Client: An aromatic phenylalanine stands out on one helix of my target, a four-helix bundle protein from Bacteroidota. I have a 94-residue minibinder directed at that face.

The target sequence is: MHNFKELIVWQKTRILVKDIYLLTEIFPNEEKFGLSSQIKRAAVSIASNIAEGAGRGSDKDFIRFLDMANGSAFELETQLYLSFDLEFIEEEKLNKVLKQLSEIQKLIYGFKAKLISN

The starting binder is: MSDDDEEVDRAFARMDELLELIRRALDAEDFSAAIGLLVEVVRIAGKVLASAGDDPEVQERLQEVHRRYYSLLERLVRDRRAARRRRRSRSRRR

The predicted pose of the binder on its target:
Amino acid sequence: MHNFKELIVWQKTRILVKDIYLLTEIFPNEEKFGLSSQIKRAAVSIASNIAEGAGRGSDKDFIRFLDMANGSAFELETQLYLSFDLEFIEEEKLNKVLKQLSEIQKLIYGFKAKLISN
Amino acid sequence: MSDDDEEVDRAFARMDELLELIRRALDAEDFSAAIGLLVEVVRIAGKVLASAGDDPEVQERLQEVHRRYYSLLERLVRDRRAARRRRRSRSRRR
């Protein structure tokens, strides 16, 4: 059992979620219905799955939630590239959030590997 | 055959269908439809990754979807830009 507020991966994901919400404020109004909403949902889903898994009583359940967090991270990453390719965001803003996300993905992988080996 | 294997195969079949629909939307210059379909492919791929992403065979299949996805995305960006330039050129001639 883990206190999720003490997990480095959750702390960094919390910061990412804030940065994603700020990023989507600059999206064009005509393009906000699907992509802006989906980007924010994917970001929140990473944090929520990490926190939910940490509250579970077994490592097997935690691993399952970390896998869901990975799926959401893939979603977010791909949607960020789509946003850049469609010229909704600039390269500097894209690179900042991609760096944050890459670190989170590495932390999820490392933590999952530790849980499996136990 | 397990239920998980059937769900994964169904997800890939759905993504194959969506990728073809994207191509058709681009042929029709329906860029809003193409964007929505690209987002749906990503959603399904994320679910497959969450449920079966450790399987090397699934990883290889996801890489193929990834290649097709980005080929269509590159076309979307190019075709959308060209369509916007055509509208600006017509507007300036008036």
């Amino acid at each position: 059992m883990h206190n999720f507020k003490e997990l480095i991966v959750w702390q960094k994901t919390r910061i990412l979620v804030k940065d994603i919400y700020l990023l989507t404020e600059i999206f064009p109004n005509e393009e906000k219905f699907g992509l802006s909403s989906q980007i924010k949902r994917a970001a929140v889903s990473i944090a929520s799955n990490i926190a939910e898994g940490a509250g579970r009583g077994s490592d097997k359940d935690f691993i399952r939630f970390l896998d869901m967090a990975n799926g959401s991270a893939f979603e977010l990453e791909t949607q960020l590239y789509l946003s850049f390719d469609l010229e909704f965001i600039e390269e500097e803003k894209l690179n900042k959030v991609l760096k944050q996300l890459s670190e989170i993905q590495k932390l999820i992988y490392g933590f999952k590997a530790k849980l499996i080996s136990n | 055959m397990s239920d998980d294997d059937e769900e994964v195969d169904r997800a890939f079949a759905r993504m194959d269908e969506l990728l073809e629909l994207i191509r058709r939307a681009l042929d029709a210059e329906d860029f809003s439809a193409a964007i929505g379909l690209l987002v749906e492919v990503v959603r399904i791929a994320g679910k497959v990754l969450a449920s079966a992403g450790d399987d090397p065979e699934v990883q290889e299949r996801l890489q193929e979807v990834h290649r097709r996805y980005y080929s269509l995305l590159e076309r979307l960006v190019r075709d959308r830009r060209a369509a916007r330039r055509r509208r600006r050129s017509r507007s300036r001639r008036r």

Consultant: The binder presents its second and third helices to a surface around the target's Phe74, Glu75, Thr78, Leu82 and Leu86. All structures and outcomes here are computed, with effects judged by comparing predicted interfaces, and nothing is measured. Each trial makes replacements in the binder and is compared with the parent, the best design so far.

Client: What does p.Gly36Ser do in the second helix?

Consultant: It ranks about level with the parent, which stays. Neither glycine nor serine makes a steady contact with the target in this setting.

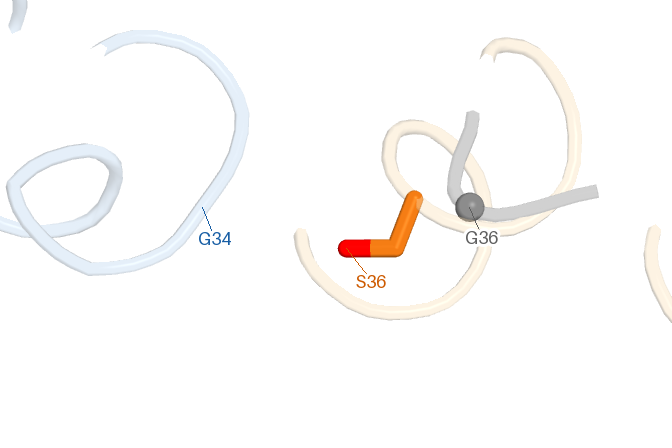
Position 36 with p.Gly36Ser near target Gly34, showing the old side chain in gray, the new in orange and the target in blue. The close-ups each come from a single predicted structure, whose polar contacts are dashed; the discussion ignores those that don't recur across predictions.

Client: And p.Val42His with p.Arg43Tyr?

Consultant: The pair ranks worse and is dropped. Val42 lies against target Glu75 and Thr78, while Arg43 touches Glu75 near the like charge of target Arg41. The variant cannot be placed reliably. Two rings may crowd this patch, but their effects are inseparable.

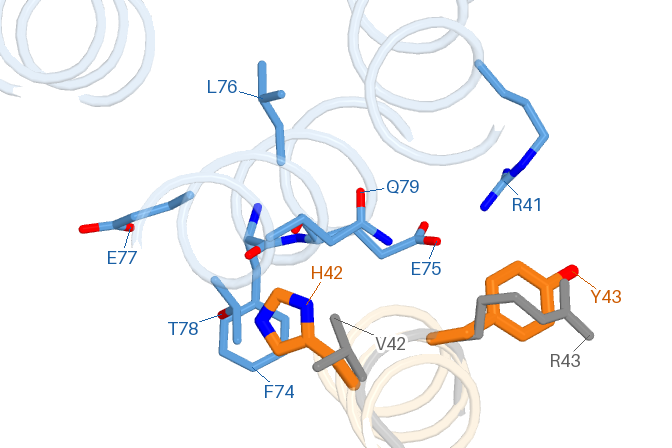
Replacements p.Val42His and p.Arg43Tyr laid onto the earlier pose, near target Arg41, Glu75 and Thr78.

Client: What about p.Arg84Lys in the third helix?

Consultant: Predicted affinity is essentially unchanged, so the parent stands. The positive charge is preserved, and neither side chain steadily engages the target.

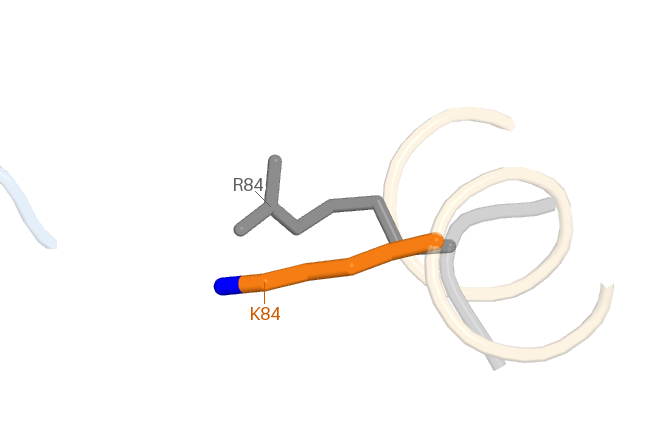
Replacement p.Arg84Lys, with no target residue close enough to draw.

Client: How does p.His66Trp fare?

Consultant: It comes out ahead in the prediction and becomes the parent. His66 has no steady partner, whereas tryptophan reaches target Phe74, although binder Ala45 loses its contact there. The larger indole ring probably covers more of that hydrophobic side chain.

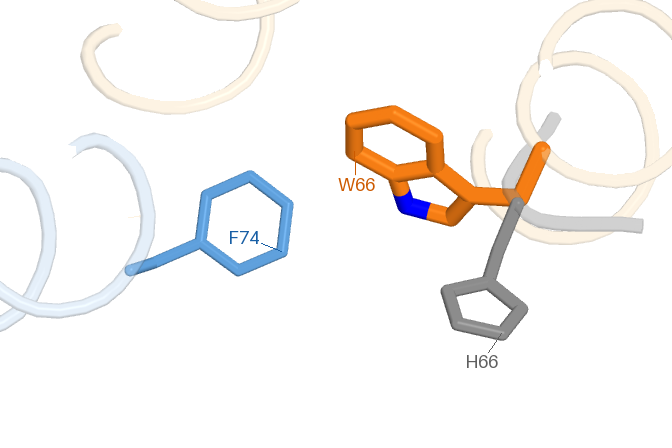
Replacement p.His66Trp beside target Phe74.

Client: Suppose we combine p.Ser32Thr and p.Val39Ala?

Consultant: The modelled interface improves greatly, and both carry forward. In the second helix, Thr32 grazes target Glu30 and Glu31, where serine had no steady contact. Val39 rested on target Leu35 and Gln38; alanine instead meets target Gln79 and hydrogen-bonds to it through its own backbone. Binder Ile35 gains target Glu31 and Leu35, and binder Leu38 gains target Leu82. A smaller side chain may let the helix settle closer, but neither replacement can take sole credit.

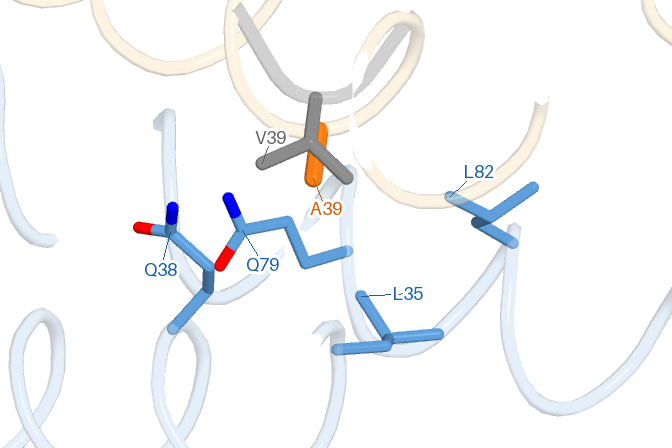
Replacement p.Val39Ala among target Leu35, Gln38, Gln79 and Leu82.

Client: What happens with p.Arg43Gly?

Consultant: Predicted affinity falls sharply, and arginine stays. It lies against target Glu75, which glycine only brushes. Binder Ala39 also loses its hydrogen bond to target Gln79, and binder Val42 its contact with that residue, suggesting that the neighboring stretch loosens.

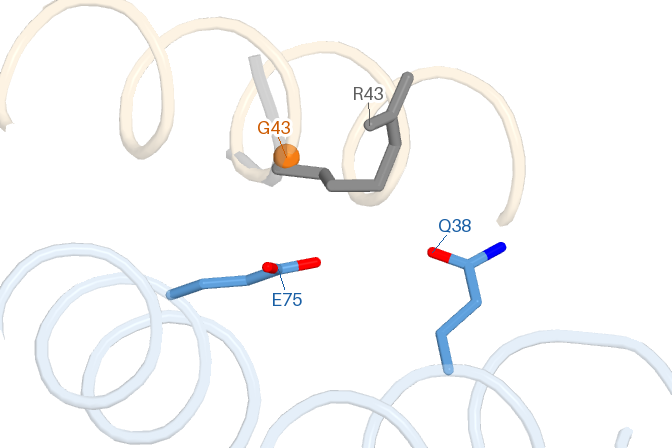
Replacement p.Arg43Gly near target Gln38 and Glu75.

Client: And p.Gly46Ala together with p.Arg80His?

Consultant: They rank far worse, and neither is kept. Gly46, in the second helix, skims target Gly71 and Phe74; alanine skims only Gly71. Arg80, in the third, hydrogen-bonds to target Leu86's backbone and rests on Phe88. Histidine touches both but bonds to target Glu31 instead. The pose shifts, and despite gains including an Arg43 salt bridge to target Glu75, binder Ile35 and Leu38 lose their contacts with target Leu86 and Leu82, respectively.

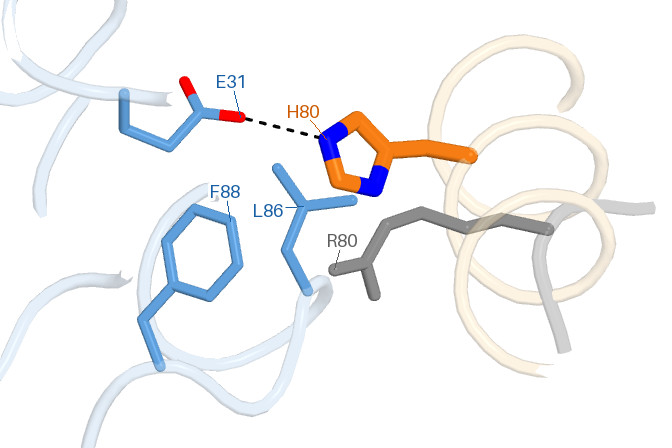
Replacement p.Arg80His with target Glu31, Leu86 and Phe88.

Client: What does p.Arg80His do alone?

Consultant: It too underperforms badly in silico and is discarded. The hydrogen bond switches in the same way, the pose shifts, and those leucine contacts are again lost. This replacement is therefore enough to do the damage. Arginine's long reach to the target backbone probably holds the binder in register.

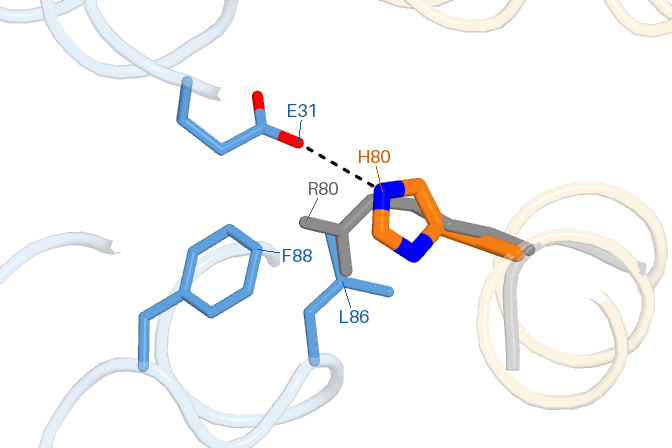
Replacement p.Arg80His near target Glu31, Leu86 and Phe88, with the old binder laid onto the new pose.

Client: How does p.Gly36Ser look on the present parent?

Consultant: Now it ranks better and is adopted. Glycine has no steady contact, while the serine's backbone hydrogen-bonds to target Gln38. The intervening replacements may have positioned the helix for a bond that was absent earlier.

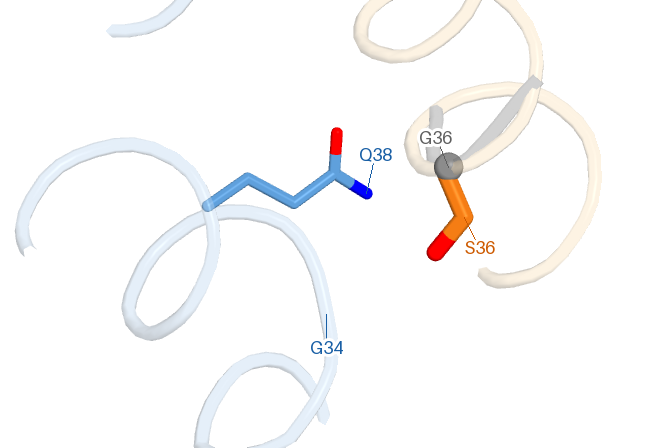
Replacement p.Gly36Ser near target Gly34 and Gln38.

Client: And p.Gly46Ala by itself?

Consultant: It comes out behind in the prediction, so glycine remains. Light contact with target Gly71 and Phe74 gives way to firmer contact with Phe74 and Glu75. Binder Trp66 gains target Thr78, but binder Ala39 no longer nestles against Gln79. The added methyl may nudge this parent's fit.

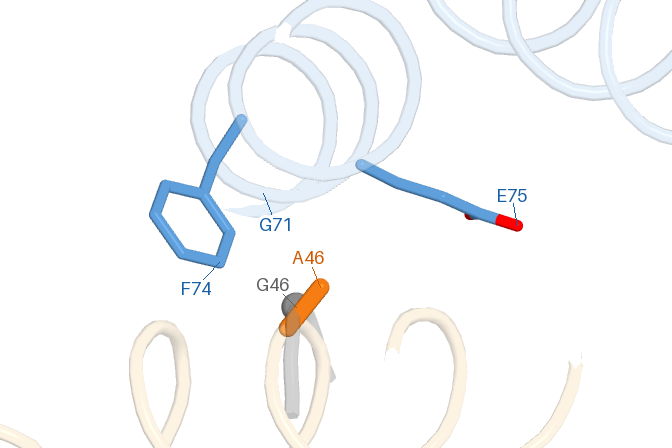
Replacement p.Gly46Ala among target Gly71, Phe74 and Glu75.

Client: What about p.Gly46Leu plus p.Trp66Met?

Consultant: The modelled interface deteriorates severely, and the parent stays. Both original residues adjoin target Phe74, and the variant has no dependable placement. Leucine could crowd the helix while methionine gives up the aromatic contact, though either might dominate.

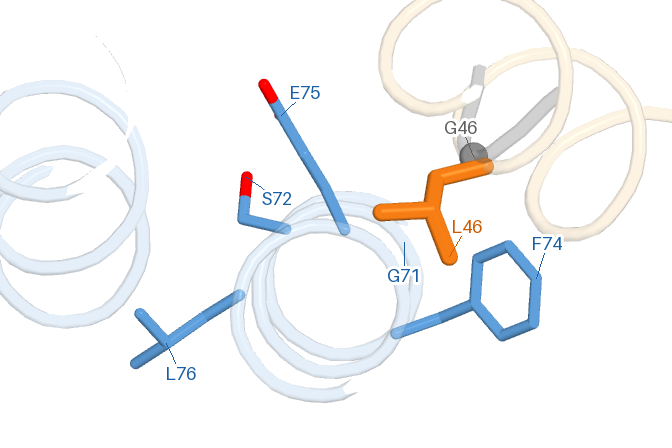
Replacement p.Gly46Leu laid onto the earlier pose, near target Gly71, Phe74 and Glu75.

Client: What comes of p.Lys47Arg in the second helix?

Consultant: It ranks far worse and is set aside. Neither residue steadily touches the target, so the contacts do not explain the drop.

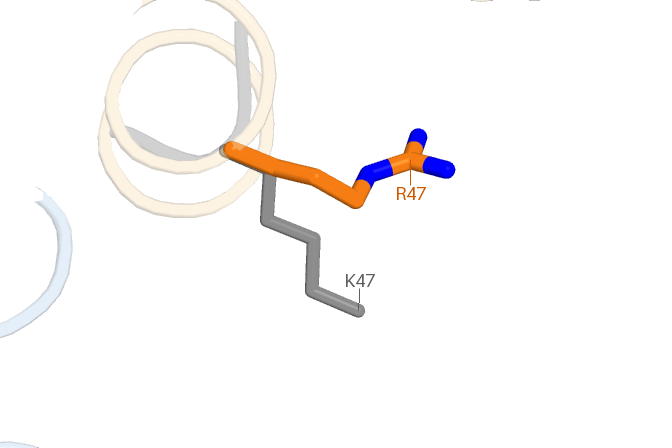
Replacement p.Lys47Arg, with no target residue within drawing distance.

Client: And p.Ser51Ile with p.Leu73Lys?

Consultant: Predicted affinity rises, making this the parent. Position 51, in the second helix, has no steady contact before or after. In the third, lysine keeps leucine's contact with target Leu82 and adds a salt bridge to Asp85, while binder Tyr69 regains target Thr78. Lysine's hydrocarbon stem and charged tip suit that mixed patch, although its contribution is not isolated.

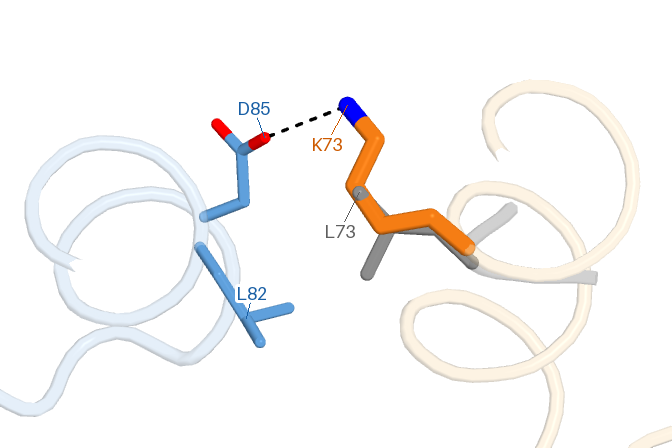
Replacement p.Leu73Lys beside target Leu82 and Asp85.

Client: How does p.Arg43Gly behave in this background?

Consultant: It ranks about the same, and the parent is retained. Arginine's contact with target Glu75 dwindles to light touches on Glu75 and Gln79, but this time no neighboring contacts are lost. The need for arginine apparently depends on the surrounding design.

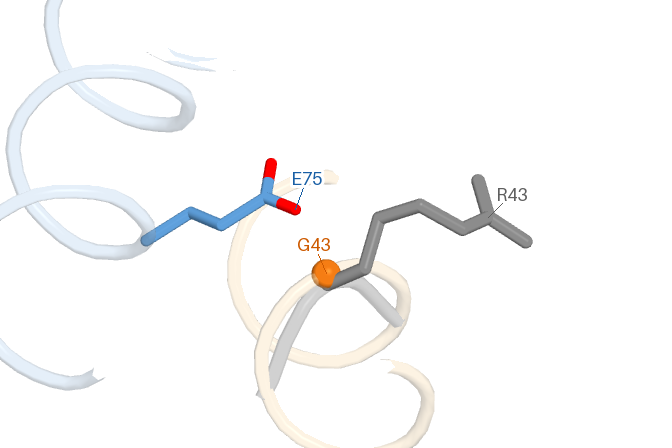
Replacement p.Arg43Gly beside target Glu75.

Client: What if p.Val42Met accompanies p.Arg43Gly?

Consultant: That pair falls far behind in the prediction and is rejected. Val42 fits against target Glu75, Thr78 and Gln79, with Arg43 beside Glu75; the variant finds no reliable pose. Since glycine alone is tolerated here, methionine is the likelier cause, perhaps being too long for the space.

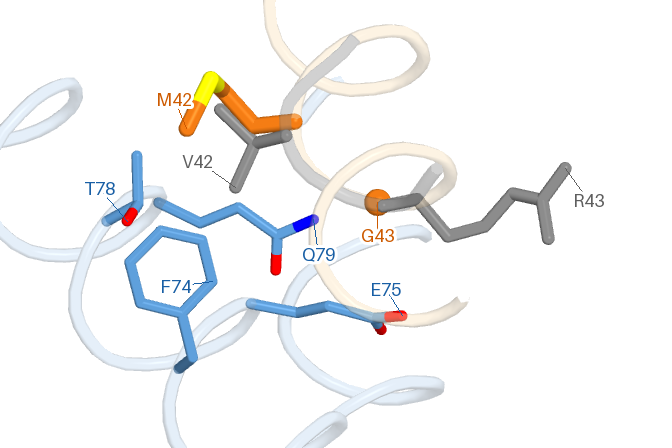
Replacements p.Val42Met and p.Arg43Gly near target Phe74, Glu75, Thr78 and Gln79.

Client: And p.Ala50Met in the second helix?

Consultant: Predicted affinity drops steeply, so alanine stays. It touches target Met68, and methionine reaches both Met68 and Asp67. The extra contact evidently does not help, possibly because it puts nonpolar bulk against a charged group.

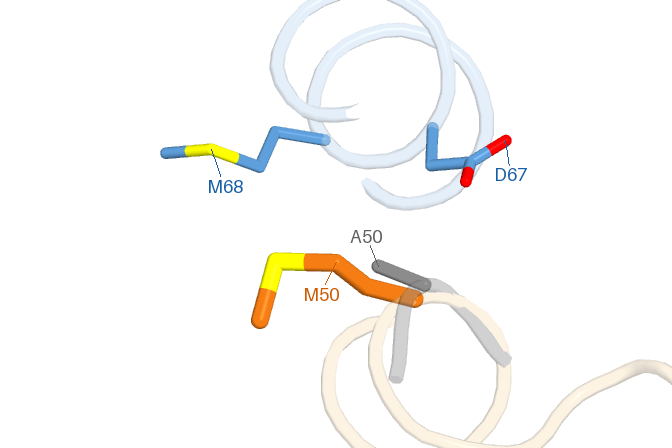
Replacement p.Ala50Met next to target Asp67 and Met68.

Client: What about p.Arg43Gly with p.Tyr69Gln?

Consultant: The combination underperforms heavily in silico and is not kept. Glycine again just brushes target Glu75. In the third helix, Tyr69 covers target Thr78, whereas glutamine has no steady partner. With glycine tolerated alone, losing the ring is the probable cause.

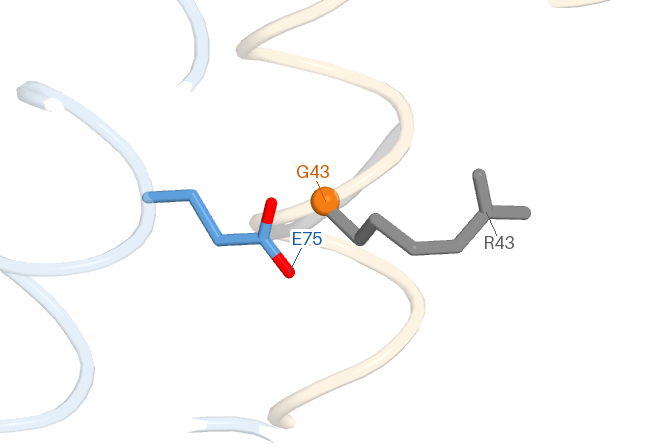
Replacement p.Arg43Gly near target Glu75.

Client: What does p.Arg84Lys do on this parent?

Consultant: Here it ranks far worse, and arginine remains. Neither residue makes a steady target contact, leaving the difference from its earlier neutral result unexplained.

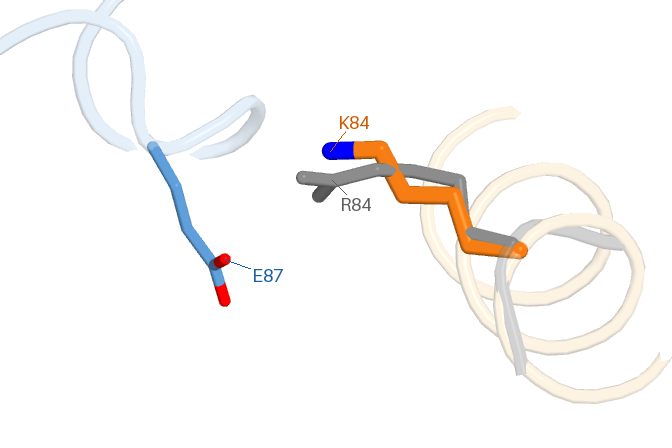
Replacement p.Arg84Lys near target Glu87.

Client: And p.Arg43Gly with p.Gly46Ala?

Consultant: The modelled interface holds roughly steady, so the parent stays. Gly43 keeps only a faint touch on target Glu75, while Ala46 trades glycine's light contacts for firmer ones with target Gly71 and Glu75. Removing arginine might make room for the methyl, but the parent also differs from the one where alanine fared worse.

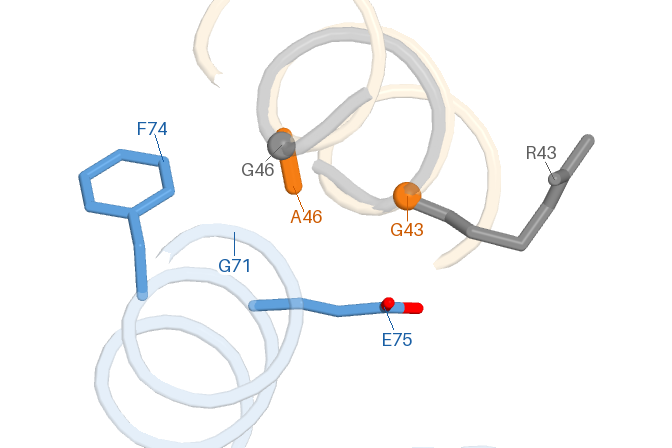
Replacements p.Gly46Ala and p.Arg43Gly near target Gly71, Phe74 and Glu75.

Client: Which design is best overall?

Consultant: The one carrying p.Ser32Thr, p.Gly36Ser, p.Val39Ala, p.Ser51Ile, p.His66Trp and p.Leu73Lys. It ranks far better than the start, with a confidently predicted interface.

Its sequence is: MSDDDEEVDRAFARMDELLELIRRALDAEDFTAAISLLAEVVRIAGKVLAIAGDDPEVQERLQEVWRRYYSLKERLVRDRRAARRRRRSRSRRR

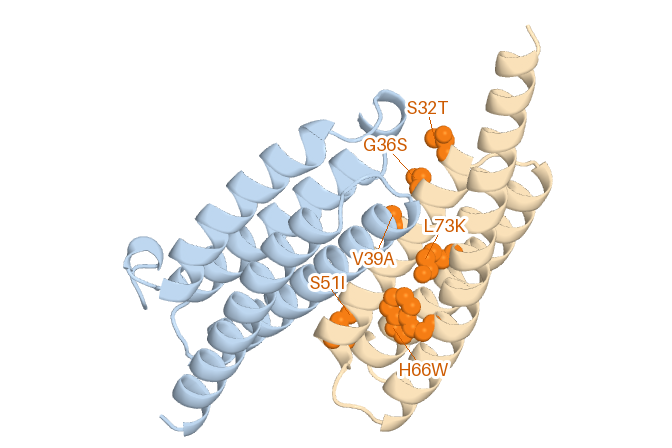
The final complex, with the target pale blue, the binder pale orange and side chains differing from the start as orange spheres.

Client: So what does this target want from a binder?

Consultant: The predictions favor hydrophobic cover for its exposed helical face: binder Trp66 and Leu49 on target Phe74, Tyr69 on Thr78, and Ile35, Leu38 and Leu76 around target Leu82 and Leu86. Along the binder's second helix they favor compact residues: Ala39 at target Gln79, Val42 at Glu75 and Thr78, Gly46 near Gly71, and Ala50 at Met68. Serine at binder position 36 helps in the right background.

At the edge, they favor long, positive side chains: binder Lys73 pairing with target Asp85, Arg81 with Glu87, and Arg80 reaching the backbone of Leu86. They disfavor bulk at binder positions 42 and 50, probably also at 46, histidine at 80, and apparently the loss of Tyr69's ring. Binder Arg43 is dispensable only in some backgrounds, and even charge-preserving swaps at 47 and 84 can lower predicted affinity without any steady contact to warn of it.